The target is a UPF0033 domain-containing protein from Aureimonas.

Target sequence: MTAEGLDRKSAEANKGAARGETDLCGRLDLRGLKCPLPALRTRKALSRRAPGSRLSVLADDPLAPLDLAHLCRMEGHEAEPPVTLEGGGWRFEITKGERPASAPQ

Starting antibody Fv, numbered sequentially along each chain: VH: QVQLQQSGPRLVRPSQTLSLTCAISGDSISNVDYRWSWIRQSPSRGLEWLGKTPGRSGAGNYYAVSVKSRITVNPDTSRNQFTLQLNSVTPEDTALYYCARAELGGPMTYIFAYWGQGTLVTVSS VL: QSALTQPASVSGSPGQSITISCTGTSSDIGRYNYVSWYQQHPDKAPKVLLYDNSQRPSGVSSRFSGSKSGNTASLTISGLQAEDQADYHCSSPAGVGIYVFGGGTKLTVL

In silico complex, binder last:
Amino acid sequence: MTAEGLDRKSAEANKGAARGETDLCGRLDLRGLKCPLPALRTRKALSRRAPGSRLSVLADDPLAPLDLAHLCRMEGHEAEPPVTLEGGGWRFEITKGERPASAPQ
Amino acid sequence: QVQLQQSGPRLVRPSQTLSLTCAISGDSISNVDYRWSWIRQSPSRGLEWLGKTPGRSGAGNYYAVSVKSRITVNPDTSRNQFTLQLNSVTPEDTALYYCARAELGGPMTYIFAYWGQGTLVTVSS
Amino acid sequence: QSALTQPASVSGSPGQSITISCTGTSSDIGRYNYVSWYQQHPDKAPKVLLYDNSQRPSGVSSRFSGSKSGNTASLTISGLQAEDQADYHCSSPAGVGIYVFGGGTKLTVL
Repeated sequence: MTAEGLDRKSAEANKGAARGETDLCGRLDLRGLKCPLPALRTRKALSRRAPGSRLSVLADDPLAPLDLAHLCRMEGHEAEPPVTLEGGGWRFEITKGERPASAPQ
Repeated sequence: QVQLQQSGPRLVRPSQTLSLTCAISGDSISNVDYRWSWIRQSPSRGLEWLGKTPGRSGAGNYYAVSVKSRITVNPDTSRNQFTLQLNSVTPEDTALYYCARAELGGPMTYIFAYWGQGTLVTVSS
Repeated sequence: QSALTQPASVSGSPGQSITISCTGTSSDIGRYNYVSWYQQHPDKAPKVLLYDNSQRPSGVSSRFSGSKSGNTASLTISGLQAEDQADYHCSSPAGVGIYVFGGGTKLTVL
């Protein structure tokens, strides 16, 4: 994945983001969504990002910390511990891991 | 029941590379539930977390800012072990070095529950 | 200089309560609610006492309690006993995948 290809895909996703405004530019707002949607949407957003890039996810479902922790462990990402937001919910700062050498696309 | 057994030299000259090995028994380095860390201890600075590896090739390694330019932590899944390499050492790197298995205490937050026996490394001419 | 500041030493008598402070910044303790505390006896590796500010692992006495306010976390040991004489270390996340420790506190039981 070249830096130029990543930049174009980020710009296209920003144009399409409705509530999160900039989900491919590094921010995804999933507050109001319930299990399993926060994890599914986060997984989808991460699948479109280059290894080593960061994604900030906002969520307020009580299960989101557990679901996102599980996602990161199973798919090889690293996350900041959940940061409590004023007004409820959390921010999860996630760094996308490297893809396993043998994994198909 | 997990055990971490450390090995490596106890004397290293300034400007050389410090290399230590942590062999794991009773668990797999590839277990996704854990992170494998190096932590050192000195009288003047207390405990210092140096860095970690997830053991798998997916999630990256993370290192403390203070040593980031000089450190590498390498997993070896075939030998069920991981190593520390710290380049360009000075006497300030003299410390008791521990490896540790970190496990989740809360969501995405790790605690260092199992430690190796420690290796005192002196950096001196 | 350790990333988190602890008093170098504290002392107390058997049966008393003591508190050990751990002060960080808005980038670590002030940002997160995930302070951990470790007890270390001489010539031994550290042992987890508390995590997530105040949670005790199985097997840790309820005499150990913890709290956090702003950038400062506290470990309180009530009903001091001779075996509590040890070094105590705090730790906190300090970013994605990054952890920091305090300088340690030597507790003497007189």

Every structure described here, and every gain, loss or lack of change in binding, is computed rather than measured.

## Design 1: H:S57

The edit H:S57→G, in CDR-H2, is predicted to be neutral (H: and L: mark the antibody's heavy and light chains, and target residues have no prefix). The serine only grazes P100, and the glycine is just as loosely associated with R99, P100 and A101, so the side chain seems to contribute little. The starting design remains the baseline.

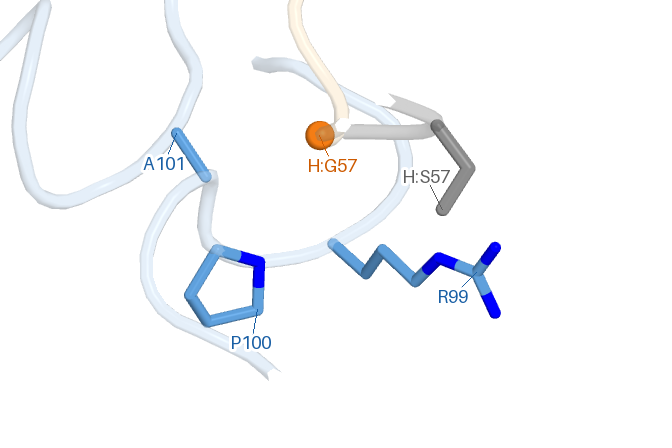
H:S57→G beside R99, P100 and A101, with the old side chain in gray, the new residue in orange and target residues in blue. Throughout, dashed lines are the polar contacts of just the one model drawn; a bond that most other predictions lack is treated as absent in the text.

## Design 2: H:K52

With H:K52→N, also in CDR-H2, predicted affinity is much lower. The lysine forms a salt bridge with E78, whereas the variant cannot be placed reliably on the target. Asparagine is shorter and uncharged, so loss of that ion pair is the likely cause.

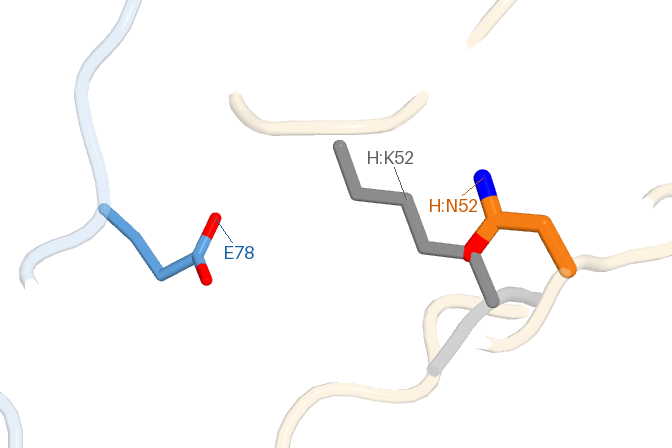
H:K52→N shown with target residue E78.

## Design 3: H:G58 and H:A59

The CDR-H2 pair H:G58→S/H:A59→R is predicted to be deleterious. In the baseline, backbone-to-backbone hydrogen bonds join H:G58 to E98 and H:A59 to G76, and the alanine rests against G76 and H77. The new serine makes no lasting contact, while the arginine lies against E98 and forms a salt bridge with it, close to the like charge of R99. That bridge apparently fails to compensate for the lost backbone pairing, though the effects of the two edits cannot be separated.

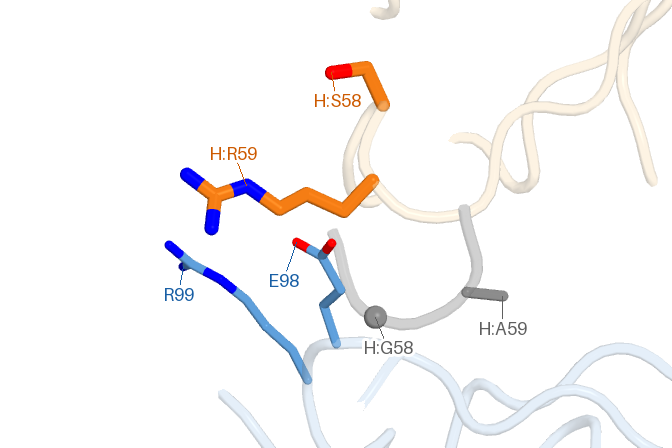
H:G58→S/H:A59→R near E98 and R99, with the old binder superposed on the new pose.

## Design 4: H:L104 and H:T109

When CDR-H3 receives H:L104→M/H:T109→I, the modelled interaction gets stronger. Methionine sits against R73 as leucine does, and isoleucine packs against P81, which threonine only brushes. Meanwhile L:Y34 loses its packing with P81 and P82 and its hydrogen bond to the P82 backbone. A fully nonpolar side chain plausibly suits the proline ring better, but neither edit is tested alone. Both are carried into the new baseline.

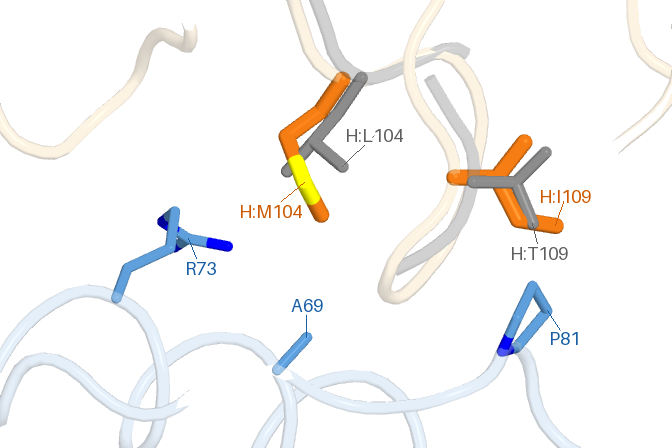
H:L104→M/H:T109→I shown with A69, R73 and P81.

## Design 5: L:V96

In CDR-L3, L:V96→K is predicted to be very harmful. Valine lies across E78, A79 and E80, and with lysine no dependable binding mode emerges. The neighbouring glutamates might seem to invite a positive charge, but the site may be too confined for a long side chain.

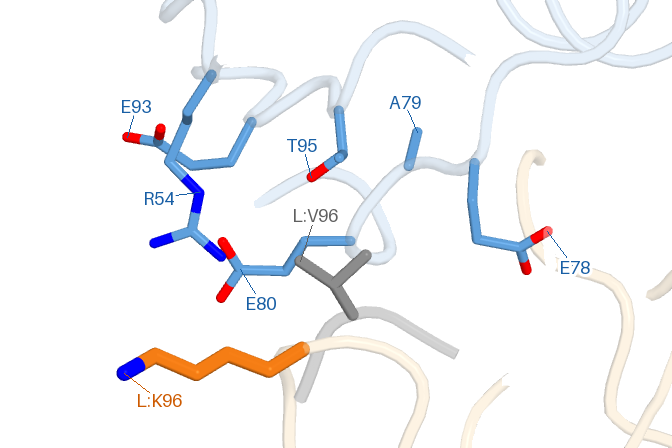
L:V96→K near R54, E78, A79 and E80, with the variant superposed on the baseline pose.

## Design 6: L:R31

The CDR-L1 edit L:R31→N lowers predicted affinity. Arginine forms a salt bridge with E80 and leans on V83, although it also approaches the positive R91. Asparagine keeps only a faint contact with V83. The bridge and packing therefore seem to be worth more than any relief from repulsion.

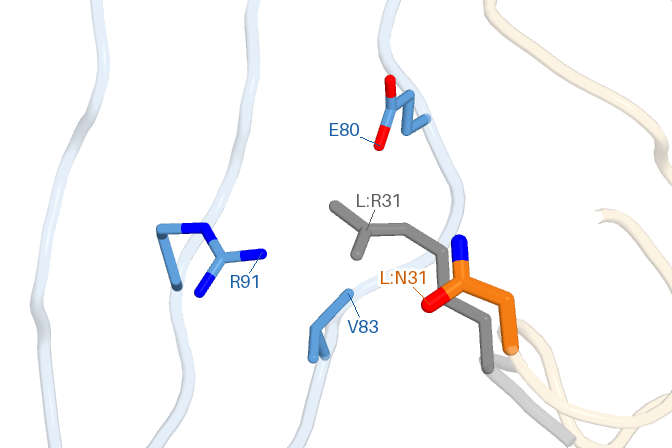
L:R31→N shown with E80, V83 and R91.

## Design 7: H:R35 and H:M108

With H:R35→K/H:M108→F, in CDR-H1 and CDR-H3 respectively, the modelled interaction gets weaker. Lysine preserves the salt bridge to E78. Phenylalanine occupies the methionine's nonpolar patch of L68, A69, A79, P82 and F92, adding C72 and giving up E80, while L:Y34 returns to P81. Such similar contacts do not explain the decline, and either edit could be responsible.

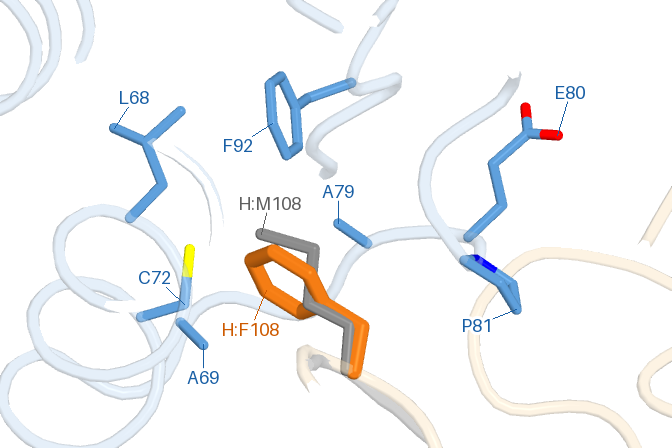
H:M108→F among L68, A69, C72, A79 and F92.

## Design 8: L:Y32 and L:V96

Combining L:Y32→D/L:V96→T is predicted to be strongly deleterious. The CDR-L1 tyrosine hydrogen-bonds to E80 and covers E80, P81 and V83, and the valine covers E78 through E80. The variant has no trustworthy pose. Aspartate removes the ring and would put a negative charge near E80, while threonine makes a packing side chain more polar, so both may contribute.

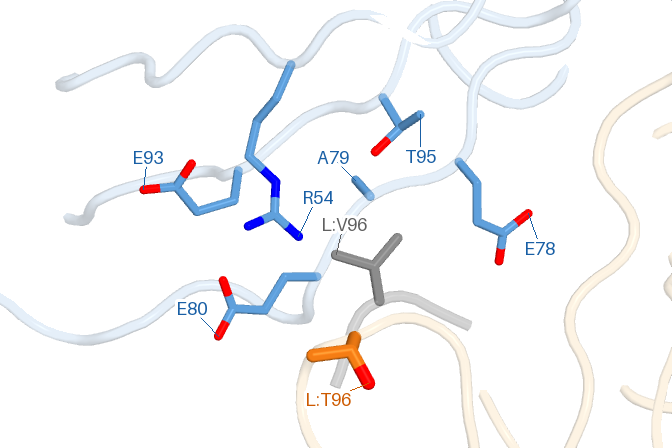
L:V96→T near E78, A79 and E80, with the variant overlaid on the baseline pose.

## Design 9: L:R31

After L:R31→K, predicted affinity is higher. Lysine does what arginine does, bridging to E80, packing against V83 and lying near R91, so the contacts leave the gain unexplained. Read alongside the asparagine variant, the result suggests that this position needs a long, positive side chain, with the slimmer lysine perhaps fitting more easily. The edit joins H:M104 and H:I109 in the baseline.

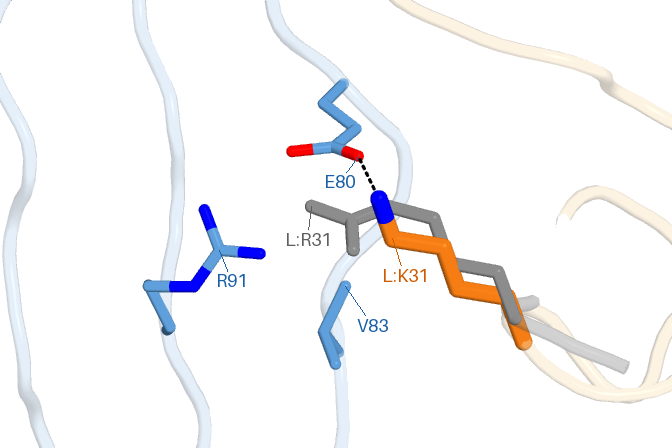
L:R31→K shown with E80, V83 and R91.

## Design 10: H:M108

The single edit H:M108→W makes the modelled interaction much weaker. Tryptophan retains the methionine's partners, adds P65 and P81, and hydrogen-bonds to the P65 backbone. L:Y34 also regains P81 and P82. However, H:M104 parts from R73, H:P107 from P65 and L:Y32 from V83. The bulky indole appears to gain its local contacts at the expense of the surrounding fit.

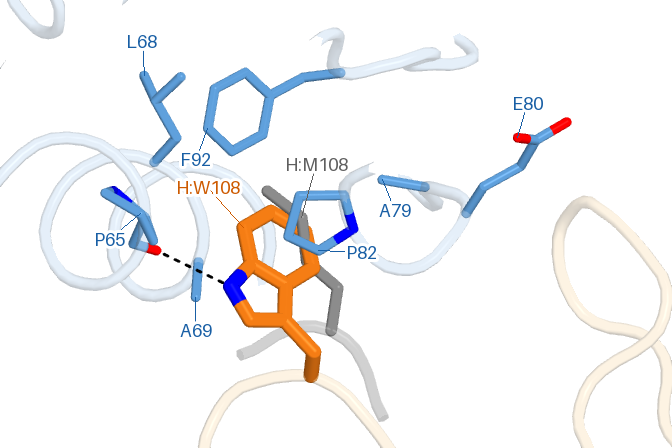
H:M108→W among P65, L68, A69, A79, P82 and F92.

## Design 11: H:Y110 and L:G97

For H:Y110→Q/L:G97→I, in CDR-H3 and CDR-L3, predicted affinity is far lower. In the baseline, the tyrosine merely skims R73 and E78, and the glycine E78 and A79, yet the variant finds no reliable pose. Lost direct contacts hardly account for this. The tyrosine may support the loop structure, or the glycine position may lack room for a side chain.

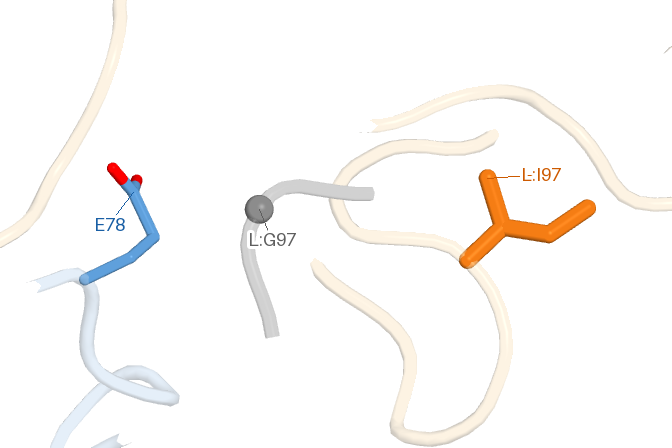
L:G97→I near E78, with the variant superposed on the baseline pose.

## Design 12: H:P107 and L:G97

In the same two loops, H:P107→L/L:G97→Q is predicted to be severely harmful. The proline rests on P65 and the glycine lies at the fringe of E78 and A79, but the variant's placement is too uncertain to assign contacts. Proline restricts the backbone and glycine permits unusual turns, so either replacement could reshape a loop. Design 11 also replaces L:G97, which casts suspicion on that position without isolating it.

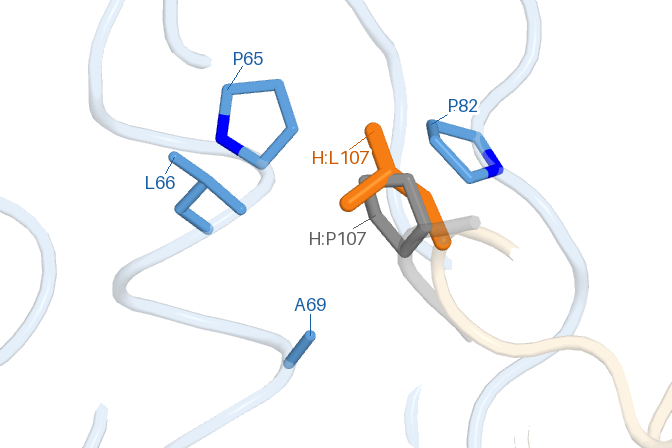
H:P107→L shown with P65, L66, A69 and P82.

## Design 13: H:M104 and L:V96

The edits H:M104→L/L:V96→G weaken the modelled interaction. The restored leucine still meets R73, but glycine reduces the valine's packing on E78, A79 and E80 to a glancing contact with E80. The pose shifts, bringing H:P107 onto L66 and H:I109 onto P82, while E80 loses its salt bridge with L:K31 and its hydrogen bond and packing with L:Y32. Since leucine is accommodated in the starting design, the missing valine side chain is the likelier cause.

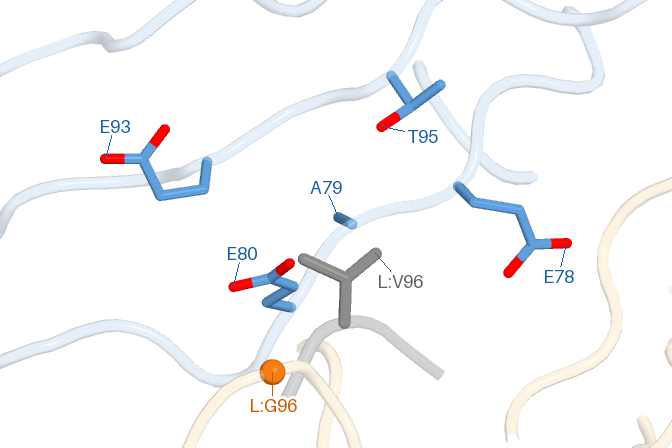
L:V96→G shown with E78, A79, E80, E93 and T95.

## Design 14: H:V32 and H:R35

With H:V32→Y/H:R35→N in CDR-H1, predicted affinity is much lower. Tyrosine packs against M74, where valine only brushes R73 and M74, but asparagine gives up the arginine's salt bridge to E78 and has no stable partner. Elsewhere, H:M108 gains E80, and L:Y34 gains P81 and P82. The lost bridge probably outweighs this added packing, in line with design 2, although the tyrosine may share the blame.

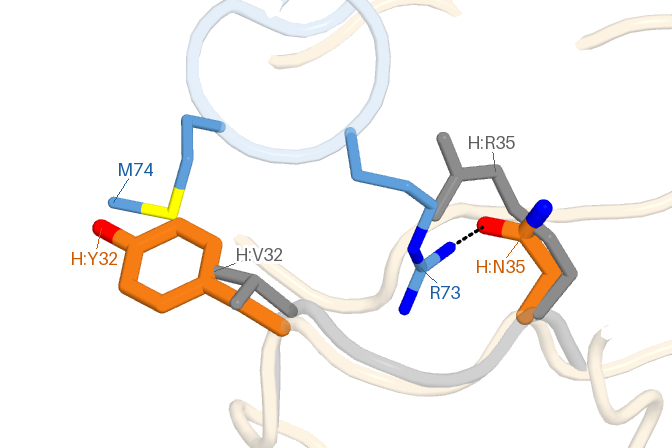
H:V32→Y/H:R35→N near R73 and M74, with the old binder overlaid on the new pose.

## Design 15: L:G95

The CDR-L3 edit L:G95→L is predicted to be highly deleterious. Glycine has only marginal contact with E80 and P81, and leucine makes no persistent contact at all. The binder shifts, separating H:M104 from R73 and breaking the hydrogen bond between L:Y32 and E80. These indirect losses suggest that the glycine matters for the shape of the loop.

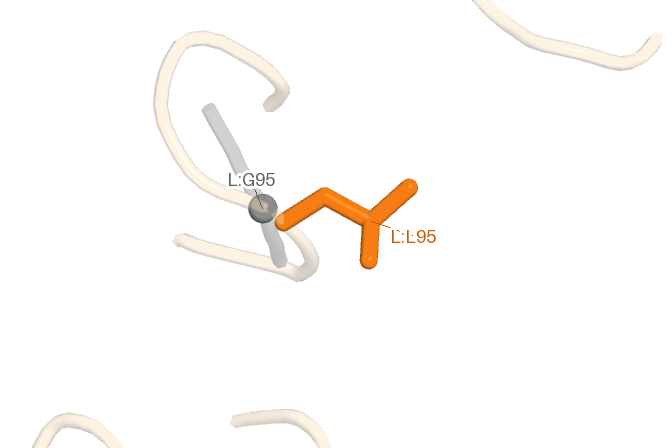
L:G95→L, with the old binder superposed on the new pose and no target residue near enough to draw.

## The best design and the target's preferences

Design 9 is the best overall. It carries H:L104→M/H:T109→I/L:R31→K, has a confidently modelled interface, and has higher predicted affinity than the starting design.

Final sequence: VH: QVQLQQSGPRLVRPSQTLSLTCAISGDSISNVDYRWSWIRQSPSRGLEWLGKTPGRSGAGNYYAVSVKSRITVNPDTSRNQFTLQLNSVTPEDTALYYCARAEMGGPMIYIFAYWGQGTLVTVSS VL: QSALTQPASVSGSPGQSITISCTGTSSDIGKYNYVSWYQQHPDKAPKVLLYDNSQRPSGVSSRFSGSKSGNTASLTISGLQAEDQADYHCSSPAGVGIYVFGGGTKLTVL

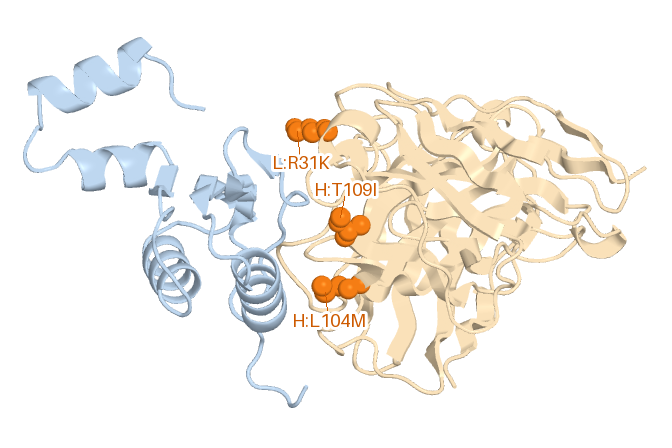
The final complex, with the target in pale blue, the binder in pale orange and side chains that differ from the start as orange spheres.

The predictions favor long, positive side chains facing the target's E78 and E80. H:R35 and H:K52 both pair with E78, while E80 takes a salt bridge from L:K31, where lysine is preferred to arginine, and a hydrogen bond from L:Y32. The salt bridge from H:D33 to R73 and the packing of H:Y62 on E78 and L:P93 on P81 also belong to the interface, though no edit tests them.

Around these charges, the predictions favor nonpolar side chains of moderate size: H:M108 in the patch formed by L68, A69, A79, P82 and F92, L:V96 across E78 to E80, and H:P107 on P65. H:M104 on R73 and H:I109 on P81 are favored as a pair. The models argue against removing a positive partner of either glutamate, against lysine at L:V96, and against tryptophan, and possibly phenylalanine, at H:M108. They also favor keeping L:G95, and perhaps L:G97, free of bulky side chains, however little these glycines touch the target.